The target was an anti-sigma factor antagonist from Thermomonosporaceae.

Target sequence: MRQLTLTTRGRDGCAVISLRGELDIASADDLRRHLHAARRTHGDHLVLDLDDLEFMDSHGLSVIIGCHKAVTAGAGSLALTGARPIVRRTLQITGLDRRLSLYDTVEEATASTARTARTAPAPAPPAGEAATRPEATPA

Starting nanobody, numbered sequentially along the chain rather than by an antibody scheme: QVQLVESGGGLVQAGGSLRLSCAASGSISEFVFIGWYRQAPGKQRELVAAIVAGVYTKYADSVKGRFTLSRDNAKNTVYLQMNSLKPEDTAVYYCNVMRLDIYWGQGTQVTVSS

In silico complex, binder last:
Amino acid sequence: MRQLTLTTRGRDGCAVISLRGELDIASADDLRRHLHAARRTHGDHLVLDLDDLEFMDSHGLSVIIGCHKAVTAGAGSLALTGARPIVRRTLQITGLDRRLSLYDTVEEATASTARTARTAPAPAPPAGEAATRPEATPA
Amino acid sequence: QVQLVESGGGLVQAGGSLRLSCAASGSISEFVFIGWYRQAPGKQRELVAAIVAGVYTKYADSVKGRFTLSRDNAKNTVYLQMNSLKPEDTAVYYCNVMRLDIYWGQGTQVTVSS
Repeated sequence: MRQLTLTTRGRDGCAVISLRGELDIASADDLRRHLHAARRTHGDHLVLDLDDLEFMDSHGLSVIIGCHKAVTAGAGSLALTGARPIVRRTLQITGLDRRLSLYDTVEEATASTARTARTAPAPAPPAGEAATRPEATPA
Repeated sequence: QVQLVESGGGLVQAGGSLRLSCAASGSISEFVFIGWYRQAPGKQRELVAAIVAGVYTKYADSVKGRFTLSRDNAKNTVYLQMNSLKPEDTAVYYCNVMRLDIYWGQGTQVTVSS
């Protein structure tokens, strides 16, 4: 079974995660953990570079979908680059090509993410909680 | 919601054959992923064979040349033909499909004796 190799680097306000090898049930949890660590270090604008990804099963796709939901809930983003034809067809069949941002290169994805981040309103920070809250109690 | 029912497992001598079936409660032509996984005692579940995006068939290296994945869309059924069985093929075999969510069958036991 071919091993999955994951690397992360920061670029233009994004975490760029490169996937090499096979993403399947045996390695999907590794990807999930790696994405969590990348978000903690670099924030919630992610680019997955799939140029060297040779195979993906349903479990790998589920991790990508879950990550997309998680980052977009917080005004982040997930883009995919370099998806081979089989992965593109997979996204098309599921309708995810209309929900996920697909690019040919990392440079295009990071440039588009920077443009999107500038035009999206920042999430409101949480109100100060412990220091200043008077007690009003709504039901 | 998709229900999957596996059948065809059992006890077989090494070198023998079994054919597993997985009947789906809905059309299988719309799934982006259709496949079989297996889990031996004390081991993690592993991919055995899959059809991806309707066109690409992947086999685990350990089963290539011995197992054949096929489907009958009219019957909404997926098959795994397992030939030249070895004791190390002993496991619970699970059918798995995906459209947007992942669906599992309850599994069917395959036991290969020496």

All structures and outcomes described here were computed, and none was measured in an experiment.

Trial 1 made K58→N + R99→S + L100→K in the nanobody and scored far below the starting design. K58, in CDR2, had formed a salt bridge with target E22 and rested against target F55, while L100, in CDR3, had touched target T94. Asparagine is too short and uncharged to replace that lysine, which may explain the drop, but the variant could not be placed reliably on the target. The starting design remained the incumbent.

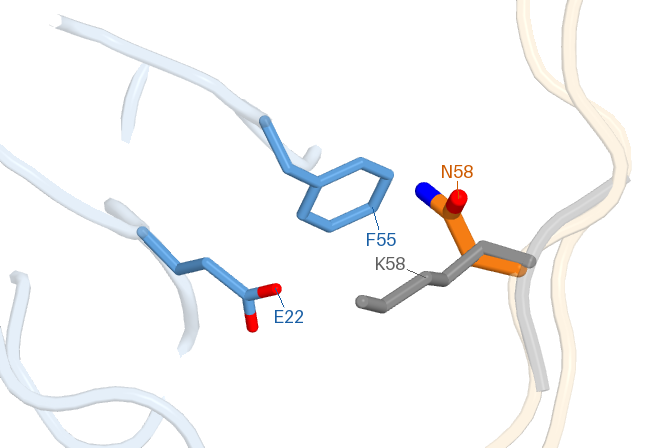
K58→N near target E22 and F55, overlaid on the earlier pose, with the old side chain gray, the new one orange and target residues blue. In every panel, a dashed line is a polar contact in that particular model; some don't hold up in repeat predictions, and the text doesn't count them.

Trial 2 tried V52→E + V55→I + L100→H, and predicted affinity fell sharply. In CDR2, E52 traded the valine's contact with target F55 for a hydrogen bond to target T90, and I55 reached target I86 as well as R89. H100 only grazed target T94. Putting a charge beside a nonpolar patch probably cost more than the new contacts returned.

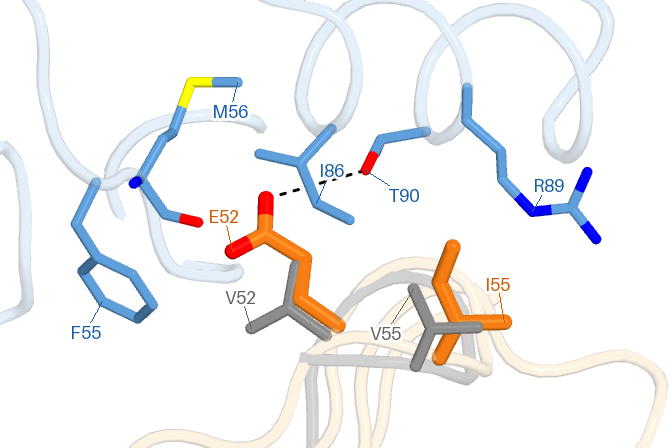
V52→E and V55→I among target F55, I86, R89 and T90.

Trial 3, V52→I + R99→V + L100→P, scored below the incumbent. I52 kept target F55 and added target I86, but neither V99 nor P100 stayed in touch with the target. Nanobody V32 also lost target T90, and nanobody Y56 lost target F55. The larger side chain or the stiff proline may have shifted the loops.

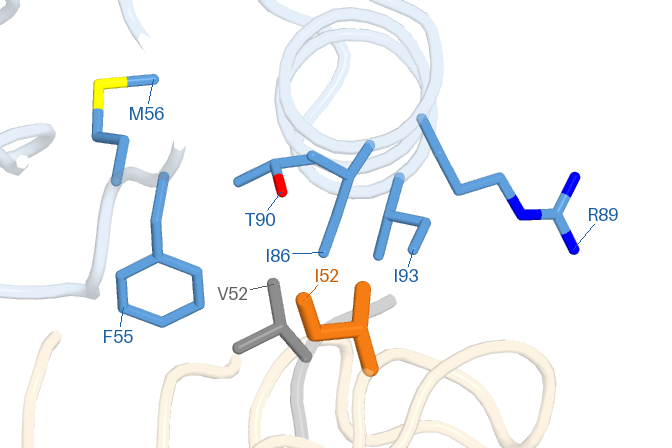
V52→I with target F55, I86 and T90.

With F33→K + I102→H in trial 4, predicted affinity dropped steeply. F33, in CDR1, had lain against target D57 and S58, and I102, in CDR3, against target S58 and H59. The variant docked differently, with K33 forming salt bridges to target D104 and E108 and H102 hydrogen-bonding to target D104. The added positive charge seemed to favor an acidic patch outside the original site.

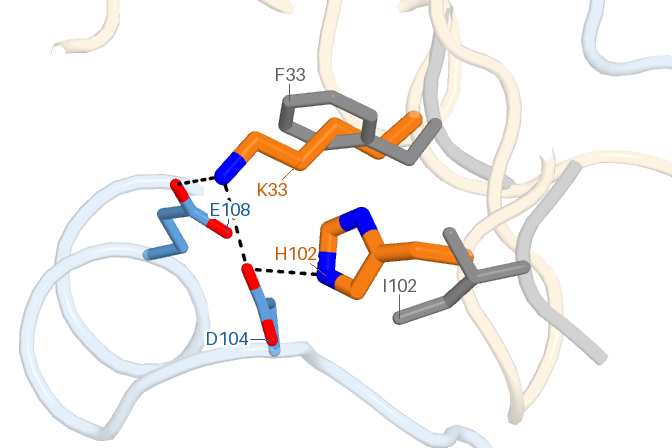
F33→K and I102→H near target D104 and E108, with the old binder laid onto the new pose.

Trial 5 introduced N96→Y + I102→A and scored below the incumbent. Y96, in CDR3, preserved the asparagine's hydrogen bond to target S58 and added some packing there. A102, however, no longer reached target S58 or H59. Losing the isoleucine's cover over this helix was the likelier cost.

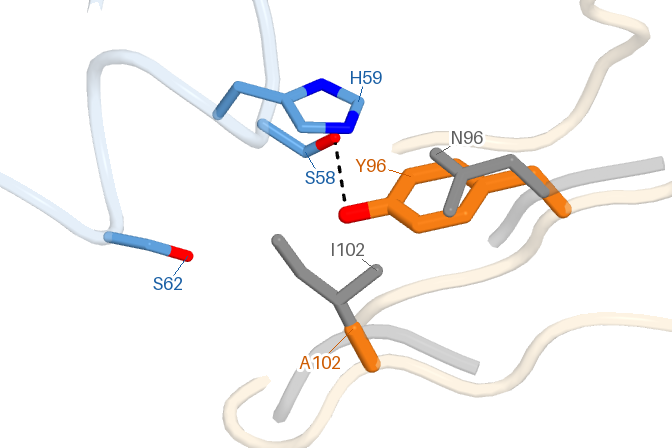
N96→Y and I102→A beside target S58, H59 and S62.

Trial 6 combined F33→Q + T57→I + M98→H, and predicted affinity rose. Q33 replaced the phenylalanine's packing with hydrogen bonds to both the backbone and side chain of target S58. In CDR3, M98 had touched target S58, L61 and S62, whereas H98 concentrated on S58 and hydrogen-bonded to it. Position 57, in CDR2, had no lasting contact before or after.

Nanobody N96 moved its hydrogen bond from target S58 to H59, while nanobody V32 and Y56 lost target T90 and F55, respectively. Polar partners apparently suited the serine well enough to offset the lost packing, though no single mutation could be credited. All three entered the incumbent.

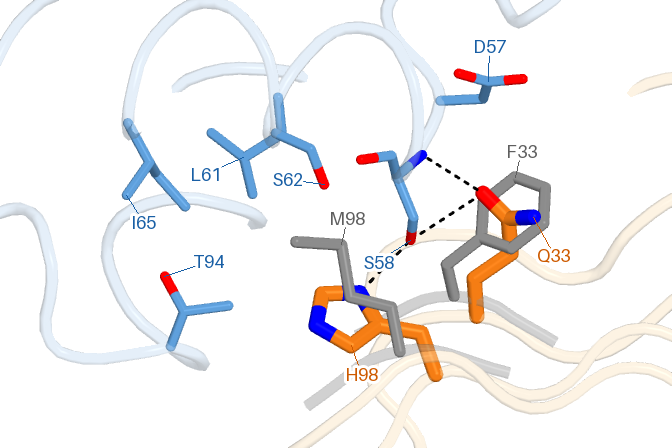
M98→H and F33→Q around target D57, S58, L61 and S62.

Trial 7, V32→E + K58→L, scored well below the new incumbent, and its docking was uncertain. V32, in CDR1, had sat against target I93 and T94, a poor setting for a carboxylate. Leucine at 58 might still have met target F55 but could not pair with target E22. Either mismatch could have been responsible.

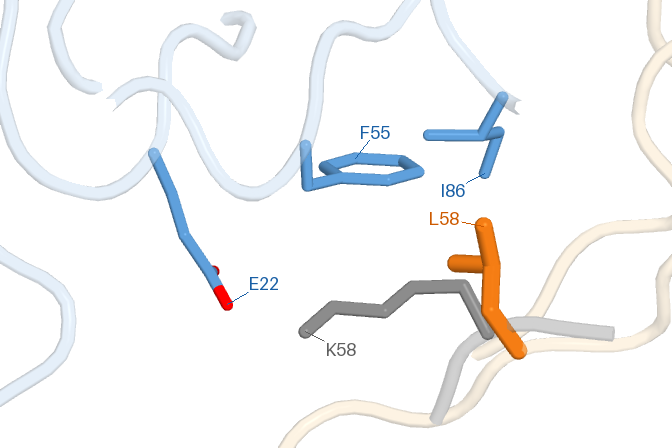
K58→L near target E22, F55 and I86, overlaid on the earlier pose.

In trial 8, V55→M + K58→R brought a large fall in predicted affinity. M55 kept the contact with target R89, and R58 retained both the salt bridge to target E22 and the contact with target F55. The arginine also came close to the like charge of target R2, and the hydrogen bonds from nanobody Q33 to target S58 and nanobody N96 to target H59 disappeared. Repulsion may have disturbed the fit, suggesting that positive charge alone was not enough at 58.

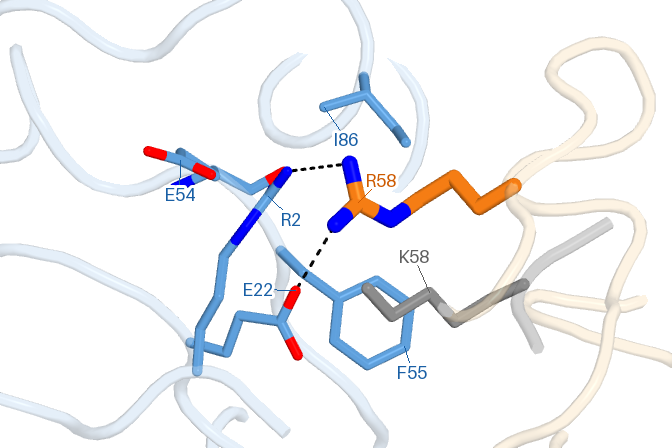
K58→R among target R2, E22 and F55.

Trial 9 made Y56→R + I102→E and scored far below the incumbent. Y56, in CDR2, had leaned on target I86, and I102 had covered target S58 and H59. Both mutations put charges where uncharged side chains had packed, a plausible cause, although no dependable complex emerged to confirm it.

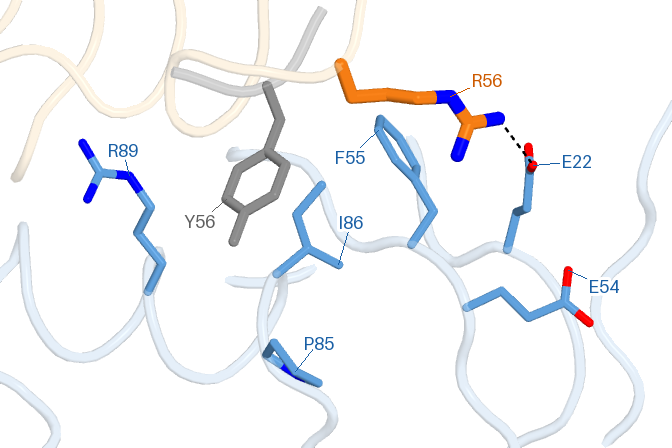
Y56→R near target F55, I86 and R89.

Predicted affinity also fell steeply in trial 10, with V52→S + Y56→L. In the incumbent, V52 touched target F55 and I86, and Y56 shared I86. A small polar serine and a shorter, nonaromatic leucine would presumably cover less of this hydrophobic patch. The variant's position on the target was unresolved.

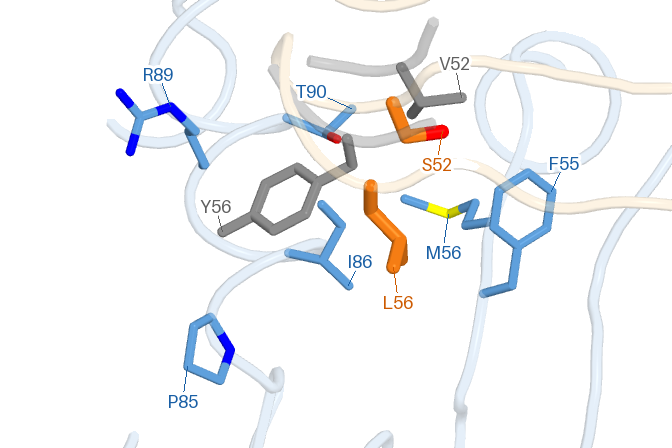
V52→S and Y56→L by target F55, I86 and T90.

Trial 11 paired V52→F + H98→N and scored far lower than the incumbent, again without a trustworthy docking. Phenylalanine may have crowded the space the valine filled against target F55 and I86. The shorter asparagine may also have missed the histidine's hydrogen bond to target S58.

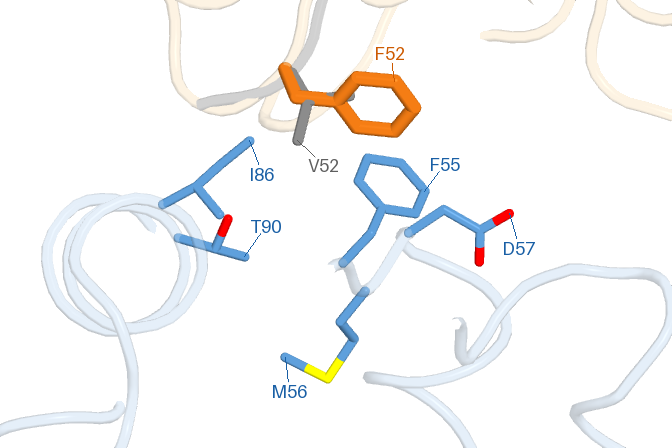
V52→F with target F55, M56 and I86.

Trial 12, A53→I + K58→R + N96→F, lowered predicted affinity greatly. A53, in CDR2, had nestled against target R89 and hydrogen-bonded to it through the backbone, an approach that a branched side chain might obstruct. F96 could not reproduce the asparagine's hydrogen bond to target H59, and R58 revisited a mutation from trial 8. With no reliable placement, these explanations stayed tentative.

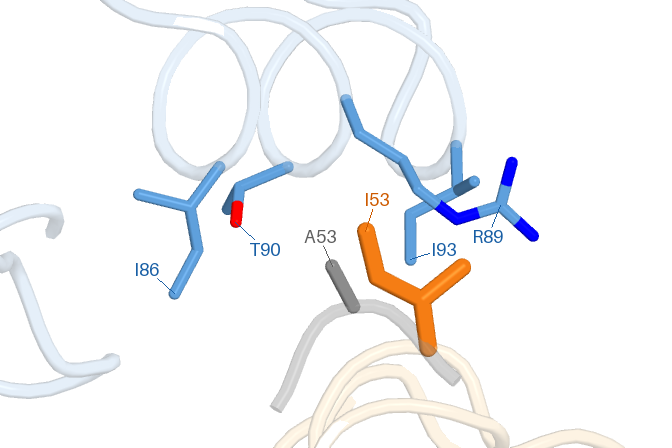
A53→I near target R89, T90 and I93, overlaid on the earlier pose.

Trial 13 changed CDR2 by V55→P + Y56→L + K58→Y and scored far below the incumbent. The original residues had engaged target R89, I86, and E22 with F55, respectively. Proline could have bent the loop, while the other mutations removed the ring at 56 and the charge at 58. The modelled complex was too uncertain to separate these effects.

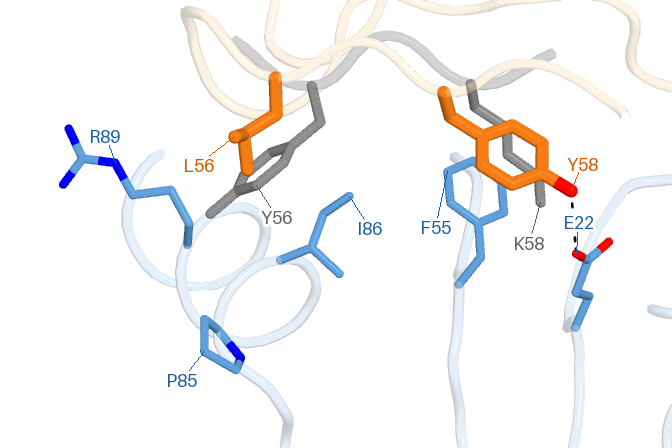
K58→Y and Y56→L near target E22, F55 and I86.

Trial 14 made G54→L + R99→E and scored above the incumbent. G54, in CDR2, had only brushed target I93, whereas leucine settled against it. Nanobody Y56 regained target F55, and nanobody V52 lost target I86. Position 99 stayed clear of the target with either charge. The new hydrophobic contact was the most visible explanation, though the charge reversal could have contributed. Both mutations were carried forward.

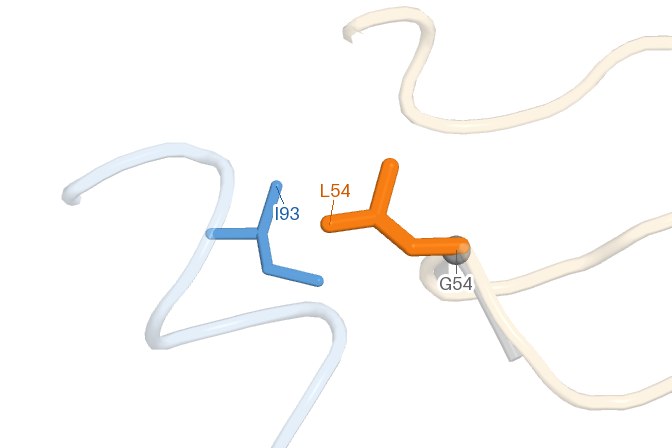
G54→L beside target I93.

Under V55→D + I102→S in trial 15, predicted affinity fell. D55 turned a marginal contact with target R89 into a salt bridge, S102 hydrogen-bonded to target H59, and nanobody Q33 gained packing against target S58. Yet the isoleucine's packing over target S58 and H59 was gone. As in trial 5, that loss may have mattered, and an exposed salt bridge often repays little of the cost of shedding water.

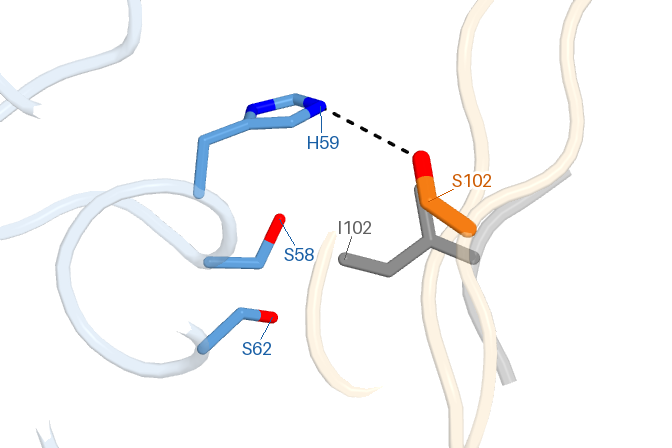
I102→S next to target S58, H59 and S62.

Trial 16, E30→S + L100→G, raised predicted affinity. Neither position 30, in CDR1, nor position 100 held a persistent contact before or after, since L100 had by then lost target T94. The contacts therefore did not explain the gain, which might reflect altered charge or loop flexibility. Both mutations joined the incumbent.

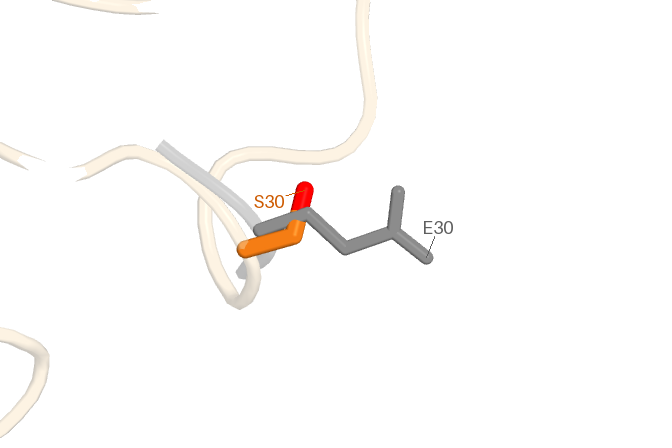
E30→S, with no target residue close enough to be drawn.

Trial 17 tried A53→D + Y56→F + K58→L and scored far below the incumbent, with no credible docking. Aspartate replaced the small alanine against target R89, phenylalanine removed the hydroxyl from the ring touching target F55 and I86, and leucine gave up the charge that paired with target E22. Every variant altering K58 had fared much worse, but always alongside other mutations.

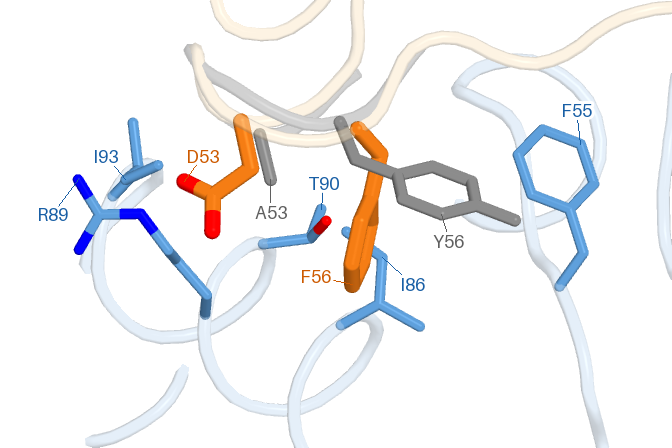
A53→D and Y56→F near target F55, I86 and R89, overlaid on the earlier pose.

The best design was the incumbent from trial 16, carrying E30→S + F33→Q + G54→L + T57→I + M98→H + R99→E + L100→G. It scored far above the start, and its interface was predicted with confidence.

Final sequence: QVQLVESGGGLVQAGGSLRLSCAASGSISSFVQIGWYRQAPGKQRELVAAIVALVYIKYADSVKGRFTLSRDNAKNTVYLQMNSLKPEDTAVYYCNVHEGDIYWGQGTQVTVSS

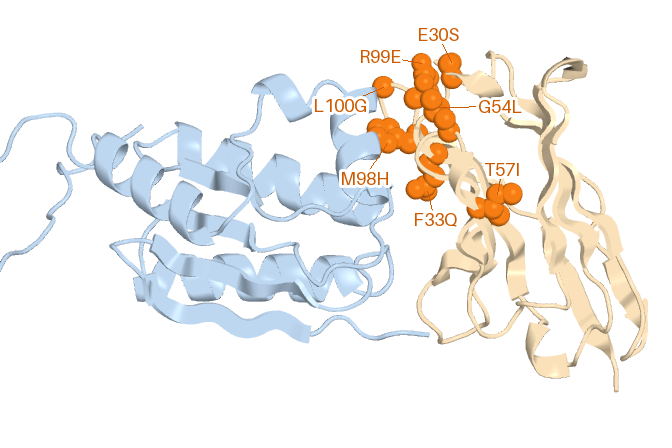
The whole final complex, with the target pale blue, the binder pale orange and the side chains that differ from the start as orange spheres.

Overall, the predictions favored polar partners for target S58 and H59, supplied by nanobody Q33, H98 and N96, with I102 packed alongside. They favored nonpolar cover for target F55, I86, I93 and T94, from a compact V52, an aromatic Y56, L54 and V32. Lysine at nanobody 58 appeared best suited to target E22, and a small A53 allowed a backbone hydrogen bond to target R89. The unmutated framework also carried the interface: Y37 and W104 lay against target I25 and H59, R45 against target I25, and L47 against target F55, while Y37 and Q44 hydrogen-bonded to target D57 and the backbone of target A26, respectively.

The predictions disfavored designs that placed charges at nanobody 32, 33, 52, 56 or 102, shrank I102, enlarged A53, or replaced V52, V55 or K58. Because mutations always came in groups, these preferences were inferences, and a new hydrogen bond or salt bridge did not by itself ensure higher predicted affinity.